# Shaping a nanobody against a NIPSNAP family protein

The target is a NIPSNAP family protein from Elizabethkingia, and the sequence used here may represent just one domain of it.

Target sequence: MVTEIIIYKLKENTEDIYWDAFIKKSLPAMKEWGINILNFGFSIENPLIFHLIRSFKSLEDRKRTLEEFYSSDEWRMGARTDIIESIESSKTTVFED

Starting nanobody (VHH): EVQLVESGGGLVQPGGSLRLSCVGSGRPSLIYSMGWYRQAPGQEPEFLARITVNDNTEYADSVKGRFTISRDLAKSTVYLQMDYLKPEDTAVYYCNALFYRRGEEAWGQGTQVTVSS

In silico complex, binder last:
């Protein structure tokens, strides 16, 4: 079991655009592709900090699944533009349980 | 700003069921949890149930097993399914939203639930 934590810092005044794209497009698409989502949300202390926590069966499963998902029309024609244009920076950490 | 509107209240016989809905509008990105409270005349408000954007739930002991909270994030809507209703459940039911800013919240106007034969 591999856990991935993503922390996004959003650009000023993009949190509503980001949330709408995430809830209506990204989240349903990830679920449809079998991606296990453990948690997500904004920081209570700073609503421009967003976290996304996912799990995968292995490092190989993560690599394969994310390559397929982020190459898909559901991502590229769906949420990609609104998500990427809202993000100022990101940090990702991956660890084994 | 977030506005909350409850619906689904009414008159029901003891042992009956009702489903309350609460729709949030405005800026749903602000909301990290939604919940339900009730207040009967002459009593303090009572917490009933709460659900987060990640589907973590909390229930008051008084309603566990009878009430079920659920939500639809895309519609900014929370529901309260109330089963096996008793006359003591008679109250005005209020929707509440907690915001990602500490201490900030919104309340609906309330919907009356009356359990009476």
């Amino acid at each position: 079991m591999v856990t991935e934590i993503i922390i996004y810092k959003l650009k000023e005044n993009t949190e509503d655009i980001y949330w709408d794209a995430f809830i209506k497009k990204s989240l349903p698409a990830m679920k449809e592709w079998g991606i296990n989502i453990l948690n997500f949300g904004f920081s209570i202390e700073n609503p421009l900090i967003f976290h996304l926590i996912r799990s995968f069966k292995s490092l190989e499963d993560r690599k394969r699944t994310l390559e397929e998902f982020y190459s898909s029309d559901e991502w590229r024609m769906g949420a990609r533009t609104d998500i990427i244009e809202s993000i100022e920076s990101s940090k990702t950490t991956v660890f084994e349980d | 700003e977030v506005q909350l509107v409850e619906s689904g209240g009414g008159l029901v016989q003891p042992g009956g069921s009702l489903r309350l809905s609460c729709v949030g509008s405005g800026r749903p990105s602000l909301i990290y949890s939604m919940g339900w409270y009730r207040q009967a005349p002459g009593q303090e408000p009572e917490f009933l149930a709460r659900i987060t954007v990640n589907d973590n739930t909390e229930y008051a002991d008084s309603v566990k097993g009878r009430f079920t909270i659920s939500r639809d994030l895309a519609k900014s809507t929370v529901y309260l399914q109330m089963d096996y209703l008793k006359p003591e459940d008679t109250a005005v039911y209020y929707c509440n939203a907690l915001f990602y800013r500490r201490g900030e919240e919104a309340w609906g106007q309330g919907t009356q639930v009356t359990v009476s034969s």

The site on the target combines helical residues (E15, D16, W19, I23, K24 and L27), a strand running from L38 to F42, and the loop residues S43 and I44. All the structures are predictions, and every change in binding is a computational model's assessment of them, with nothing measured.

In the starting nanobody, R27 of CDR1 forms salt bridges with target E15 and D16, while S29 hydrogen-bonds to D16 and rests against D16 and W19. In CDR2, V53 lies against target W19 and F40, and N54 engages N39 and F40. Framework L73 meets target I23 and F40, and Y100 of CDR3 reaches target F42 and I44. Each candidate is made from the template, meaning the best design so far, and every replacement is in the nanobody.

## The target strand and its backbone

The first candidate changes Y to E at position 100, and predicted affinity falls sharply. The tyrosine hydrogen-bonds to the backbone of target F42 and lies against F42 and I44; with glutamate, the model cannot place the nanobody reliably. A charged carboxylate is probably a poor substitute for a ring on this nonpolar patch.

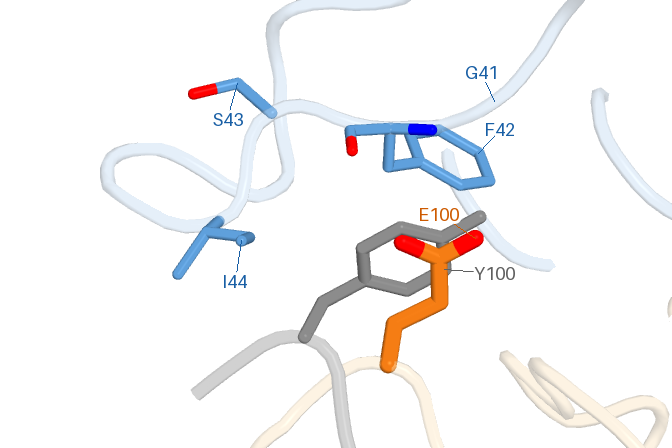
Y to E at position 100, with the old side chain in gray, the new one in orange and target G41, F42, S43 and I44 in blue. In every panel, a dashed line is a polar contact in that particular model; the text goes by what most predictions agree on, which may be fewer bonds.

Changing N to L at position 54 makes predicted binding much weaker. The asparagine sits against target N39 and F40, hydrogen-bonding to N39 and to the backbone of F40. Leucine is similar in size but its side chain cannot form these bonds, which may be why no convincing complex emerges.

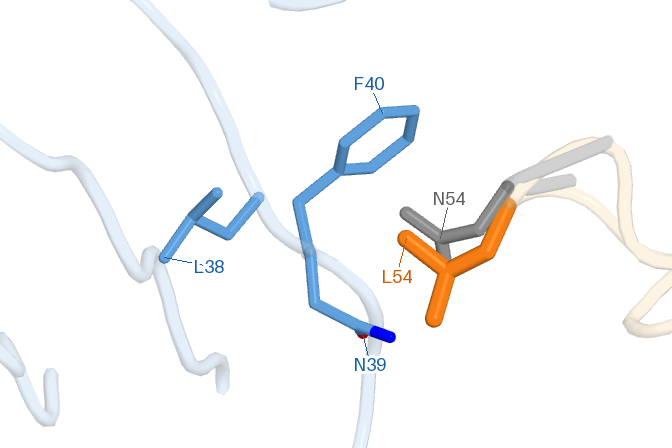
N to L at position 54, overlaid on the template's pose beside target L38, N39 and F40.

Next come R to Y at position 27 and N to D at position 54, with a strongly negative predicted effect. The binding mode becomes uncertain. Tyrosine lacks the charge that pairs with target E15 and D16, and aspartate lacks the amide donor that asparagine offers the strand, so either replacement could be responsible.

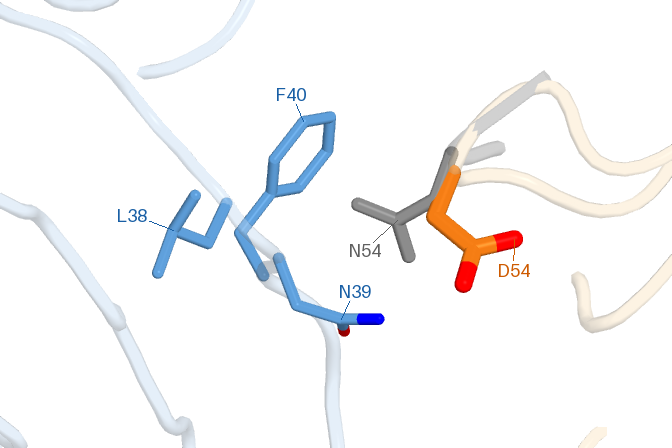
N to D at position 54, superimposed on the template's pose near target L38, N39 and F40.

## The helical face around target D16 and W19

With S to V at position 29 and Y to W at position 32, predicted affinity drops steeply. In the template, S29 hydrogen-bonds to target D16 and Y32 only grazes target I44; the candidate has no dependable pose to compare. Losing the serine hydroxyl is a plausible cost, though the larger ring at 32 could also interfere.

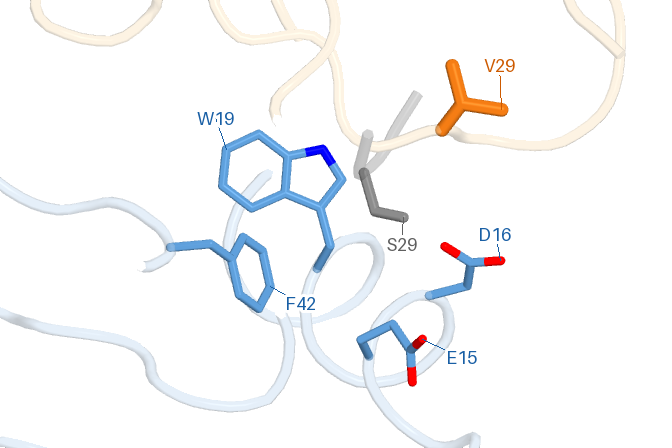
S to V at position 29, with target E15, D16, W19 and F42.

Combining R to T at position 27 with V to I at position 53 weakens predicted binding. Threonine gives up the salt bridges and merely brushes target D16. Isoleucine keeps the contact with target W19 but loses F40. Elsewhere, nanobody N54 also stops resting on F40, while Y100 gains contact with target S43. Both the lost charge pairing and the looser fit at F40 may contribute. The starting design remains the template.

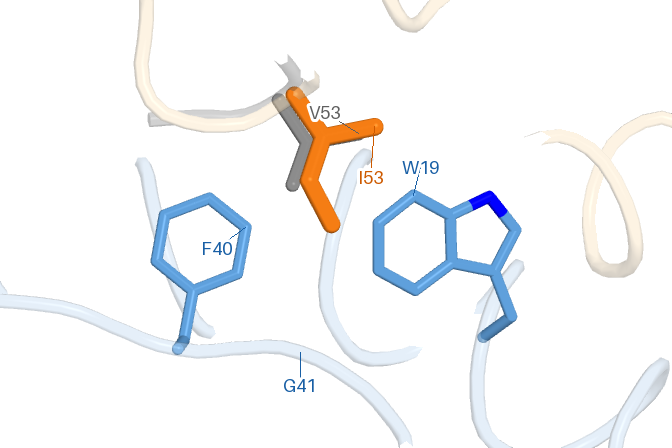
V to I at position 53, beside target W19, F40 and G41.

## CDR2 and the acidic edges of the site

For T to D at position 52, the predicted effect is positive. Neither residue makes a lasting contact with the target, so the contacts do not explain the gain. An influence on the loop that presents V53 and N54 is conceivable, but that is conjecture. D52 is carried forward in the new template.

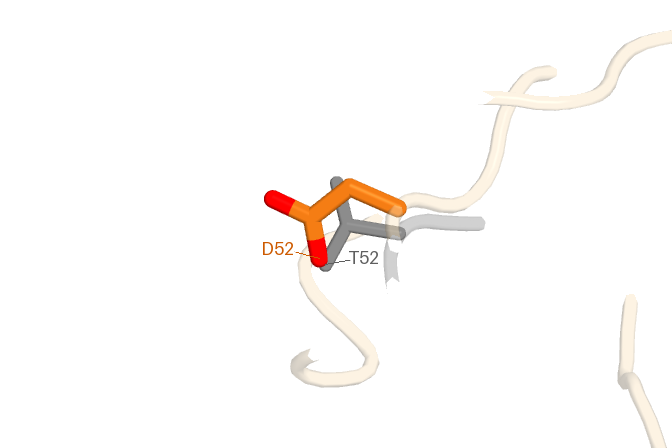
T to D at position 52, with no target residue near enough to be drawn.

A candidate with Y to A at position 100 and R to V at position 102 has far weaker predicted binding. In the current template, Y100 lies along target F42, S43 and I44, hydrogen-bonds to the F42 backbone and makes a main-chain hydrogen bond with E45. Nanobody R102 forms a salt bridge with that same glutamate. Removing ring and charge together presumably strips CDR3 of much of its grip, and the model finds no trustworthy arrangement.

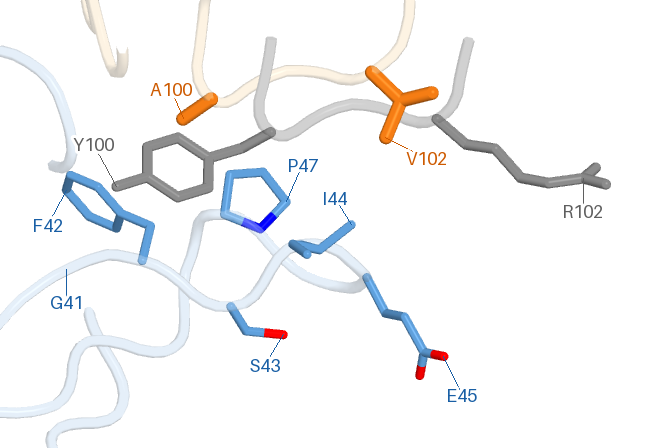
Y to A at position 100 and R to V at position 102, with target G41 through E45 and P47.

On its own, R to V at position 27 lowers predicted affinity. The salt bridges to target E15 and D16 disappear, and valine finds no stable partner. The rest of CDR1 adjusts: S29 trades its hydrogen bond to D16 and its packing for a backbone hydrogen bond to target W19, while P28 settles against target D16 and L30 against W19. These new contacts apparently fail to make up for what the arginine provides.

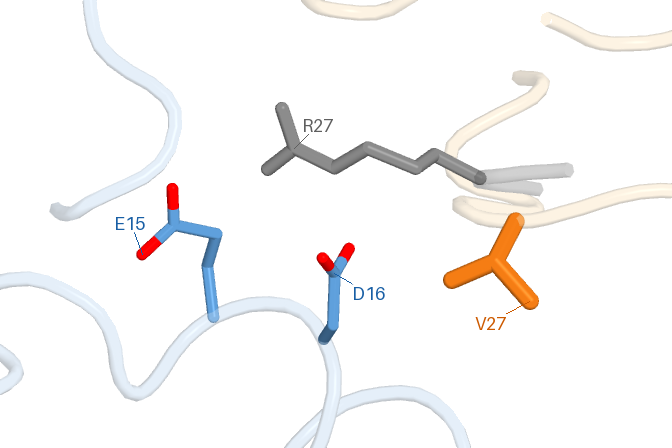
R to V at position 27, facing target E15 and D16.

## Between target W19 and the strand

Replacing S with I at position 29 and N with M at position 54 brings a large fall in predicted affinity. The original side chains hydrogen-bond to target D16 and to the strand at N39 and F40, respectively. Both replacements are nonpolar and unlikely to satisfy those partners, and the complex can no longer be modelled with confidence.

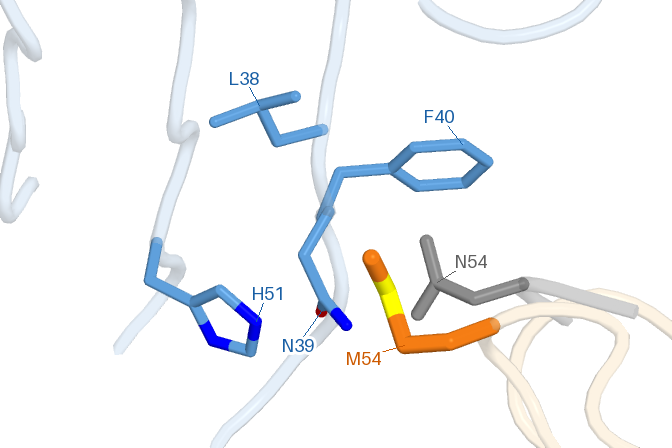
N to M at position 54, laid onto the template's pose with target L38, N39, F40 and H51.

With P to I at position 28 and Y to W at position 100, predicted binding is stronger. Position 28 only skims target W19, before and after. Tryptophan lies against target W19, G41 and F42, giving up the tyrosine's hydrogen bonds and its contacts with S43 and I44. Nanobody Y32 also loses target I44, and L73 loses target F40. The broad indole bridging helix and strand is an attractive explanation, although this pair does not separate the two replacements. Both enter the template.

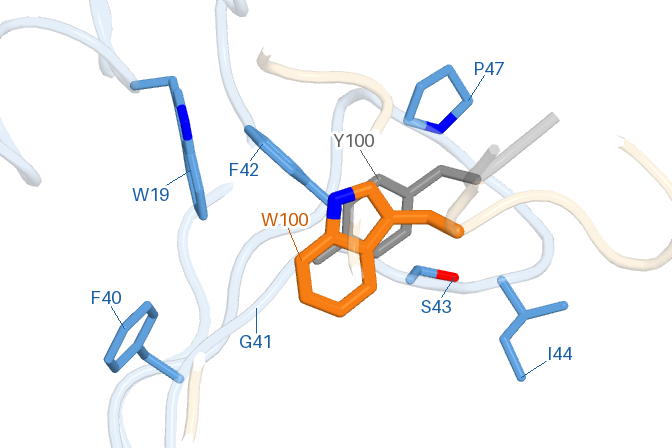
Y to W at position 100, among target W19, F40 through I44, and P47.

The pairing of S to G at position 29 with R to G at position 101 has a large negative predicted effect. G29 makes a backbone hydrogen bond to target W19 but loses the serine's hold on D16. G101 forms a main-chain hydrogen bond with target I44, which the arginine hardly reached. In addition, L30 meets target E15, and W100 gains contact with I44 and a hydrogen bond to the F42 backbone. The missing hydroxyl and the flexibility of glycine may outweigh all these gains.

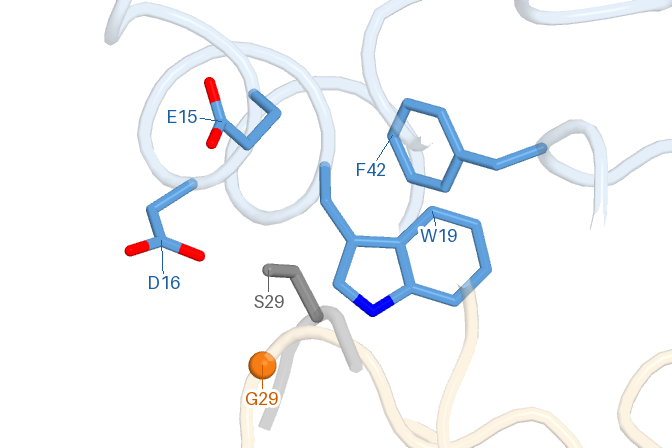
S to G at position 29, near target E15, D16, W19 and F42.

When N to L at position 54 accompanies W to L at position 100, predicted affinity falls a long way. No reliable pose remains. Leucine at 54 removes the hydrogen bonds to the target strand and was already damaging alone. Leucine at 100 probably covers less of target W19, G41 and F42, but its share of the loss is unknown.

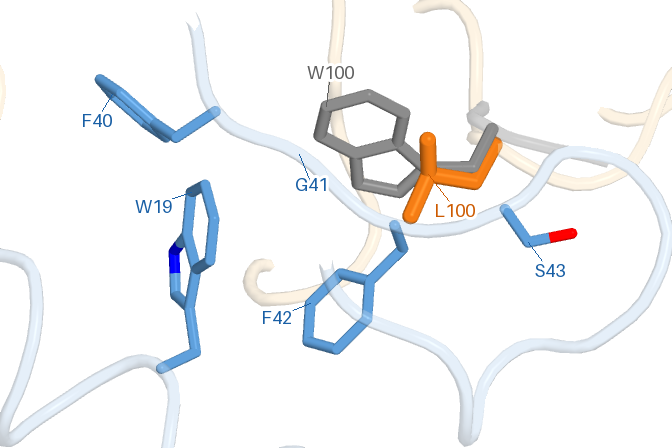
W to L at position 100, overlaid on the template's pose with target W19 and F40 through S43.

## The loops in and around the contact surface

Changing T to I at position 57 and L to E at position 98 raises predicted affinity. Neither position, in CDR2 and CDR3 respectively, touches the target consistently before or after. The contacts therefore offer no explanation, and neither replacement can be singled out. The template now includes I57 and E98.

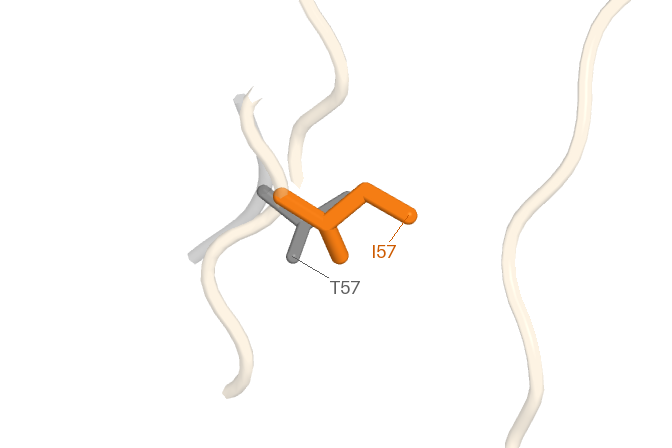
T to I at position 57, with no target residue within drawing range.

After I to P at position 28 and Y to N at position 32, predicted binding is essentially unchanged. The restored proline grazes target W19 just as isoleucine does, and position 32 has no persistent contact either way. This suggests that the earlier gain owed more to W100 than to I28, though the accompanying replacement leaves some doubt. The template keeps I28 and Y32.

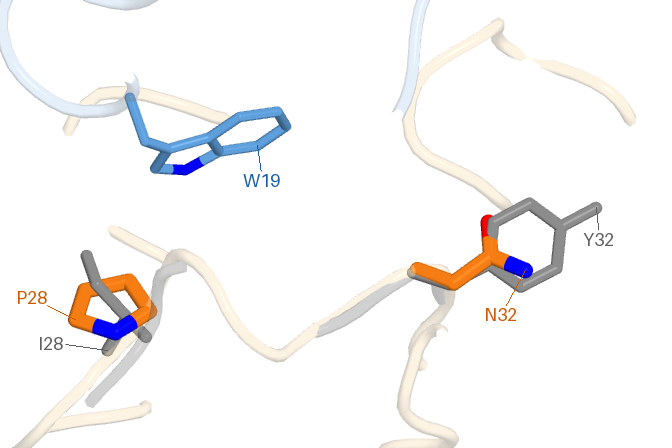
I to P at position 28 and Y to N at position 32, with target W19.

Tried alone, N to D at position 54 makes predicted binding far weaker. Aspartate still hydrogen-bonds to target N39, but loses the bond to the F40 backbone and the close fit against both residues. Nanobody S29 gains a contact with target F42. Since the two side chains are almost the same shape, the likely cause is the missing amide donor, perhaps compounded by the added charge. Leucine and methionine lack that donor too.

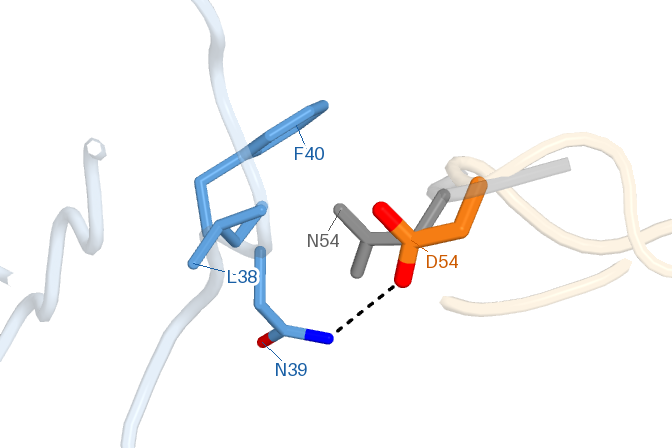
N to D at position 54, beside target L38, N39 and F40.

With I to L at position 28 and R to K at position 101, the predicted effect is about neutral. Leucine lightly touches target D16 as well as W19, and lysine brushes target I44 as arginine did. Such conservative replacements at marginal contacts would be expected to matter little, and neither is adopted.

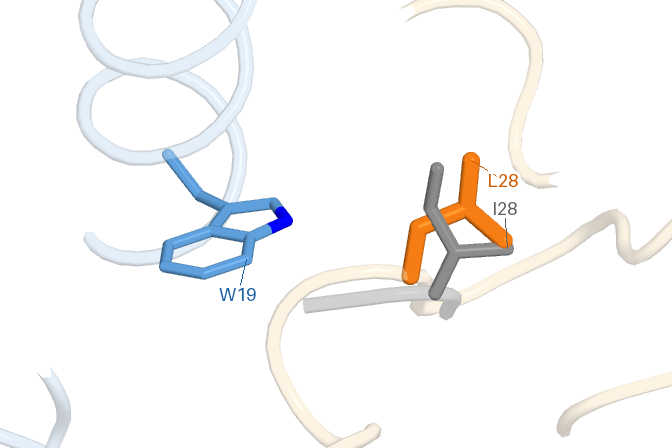
I to L at position 28, next to target W19.

## The interface as a whole

The best design carries P to I at position 28, T to D at 52, T to I at 57, L to E at 98 and Y to W at 100. Its predicted binding is much stronger than that of the starting nanobody, and its interface is modelled with confidence.

Final sequence: EVQLVESGGGLVQPGGSLRLSCVGSGRISLIYSMGWYRQAPGQEPEFLARIDVNDNIEYADSVKGRFTISRDLAKSTVYLQMDYLKPEDTAVYYCNAEFWRRGEEAWGQGTQVTVSS

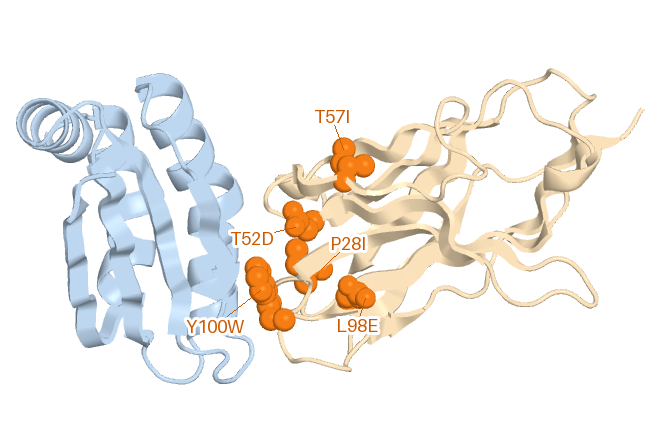
The whole final complex, with the target in pale blue, the nanobody in pale orange and the side chains that differ from the start as orange spheres.

The predictions favor a binder that combines specific polar contacts with nonpolar cover around target W19. On the polar side, they prefer a positively charged arginine at 27 opposite target E15 and D16, and an asparagine amide at 54 bonding to target N39 and the F40 backbone. A small hydroxyl-bearing serine at 29 also appears to suit target D16, although it was only ever replaced alongside another residue.

On the nonpolar side, they favor a large aromatic at 100, with the best design's tryptophan spanning target W19, G41 and F42. Nanobody V53 covers target W19 and F40, and L73, which was never varied, meets target I23. Positions 28, 32 and 101 tolerate some variation, while D52 and the I57 and E98 pair help for reasons the contacts do not reveal.

The predictions argue against removing the charge at 27, putting an acidic or nonpolar residue at 54, or giving up the ring at 100. They also caution against glycine or bulkier nonpolar residues at 29, and against assuming that new contacts elsewhere will repay the loss of a well-placed polar one.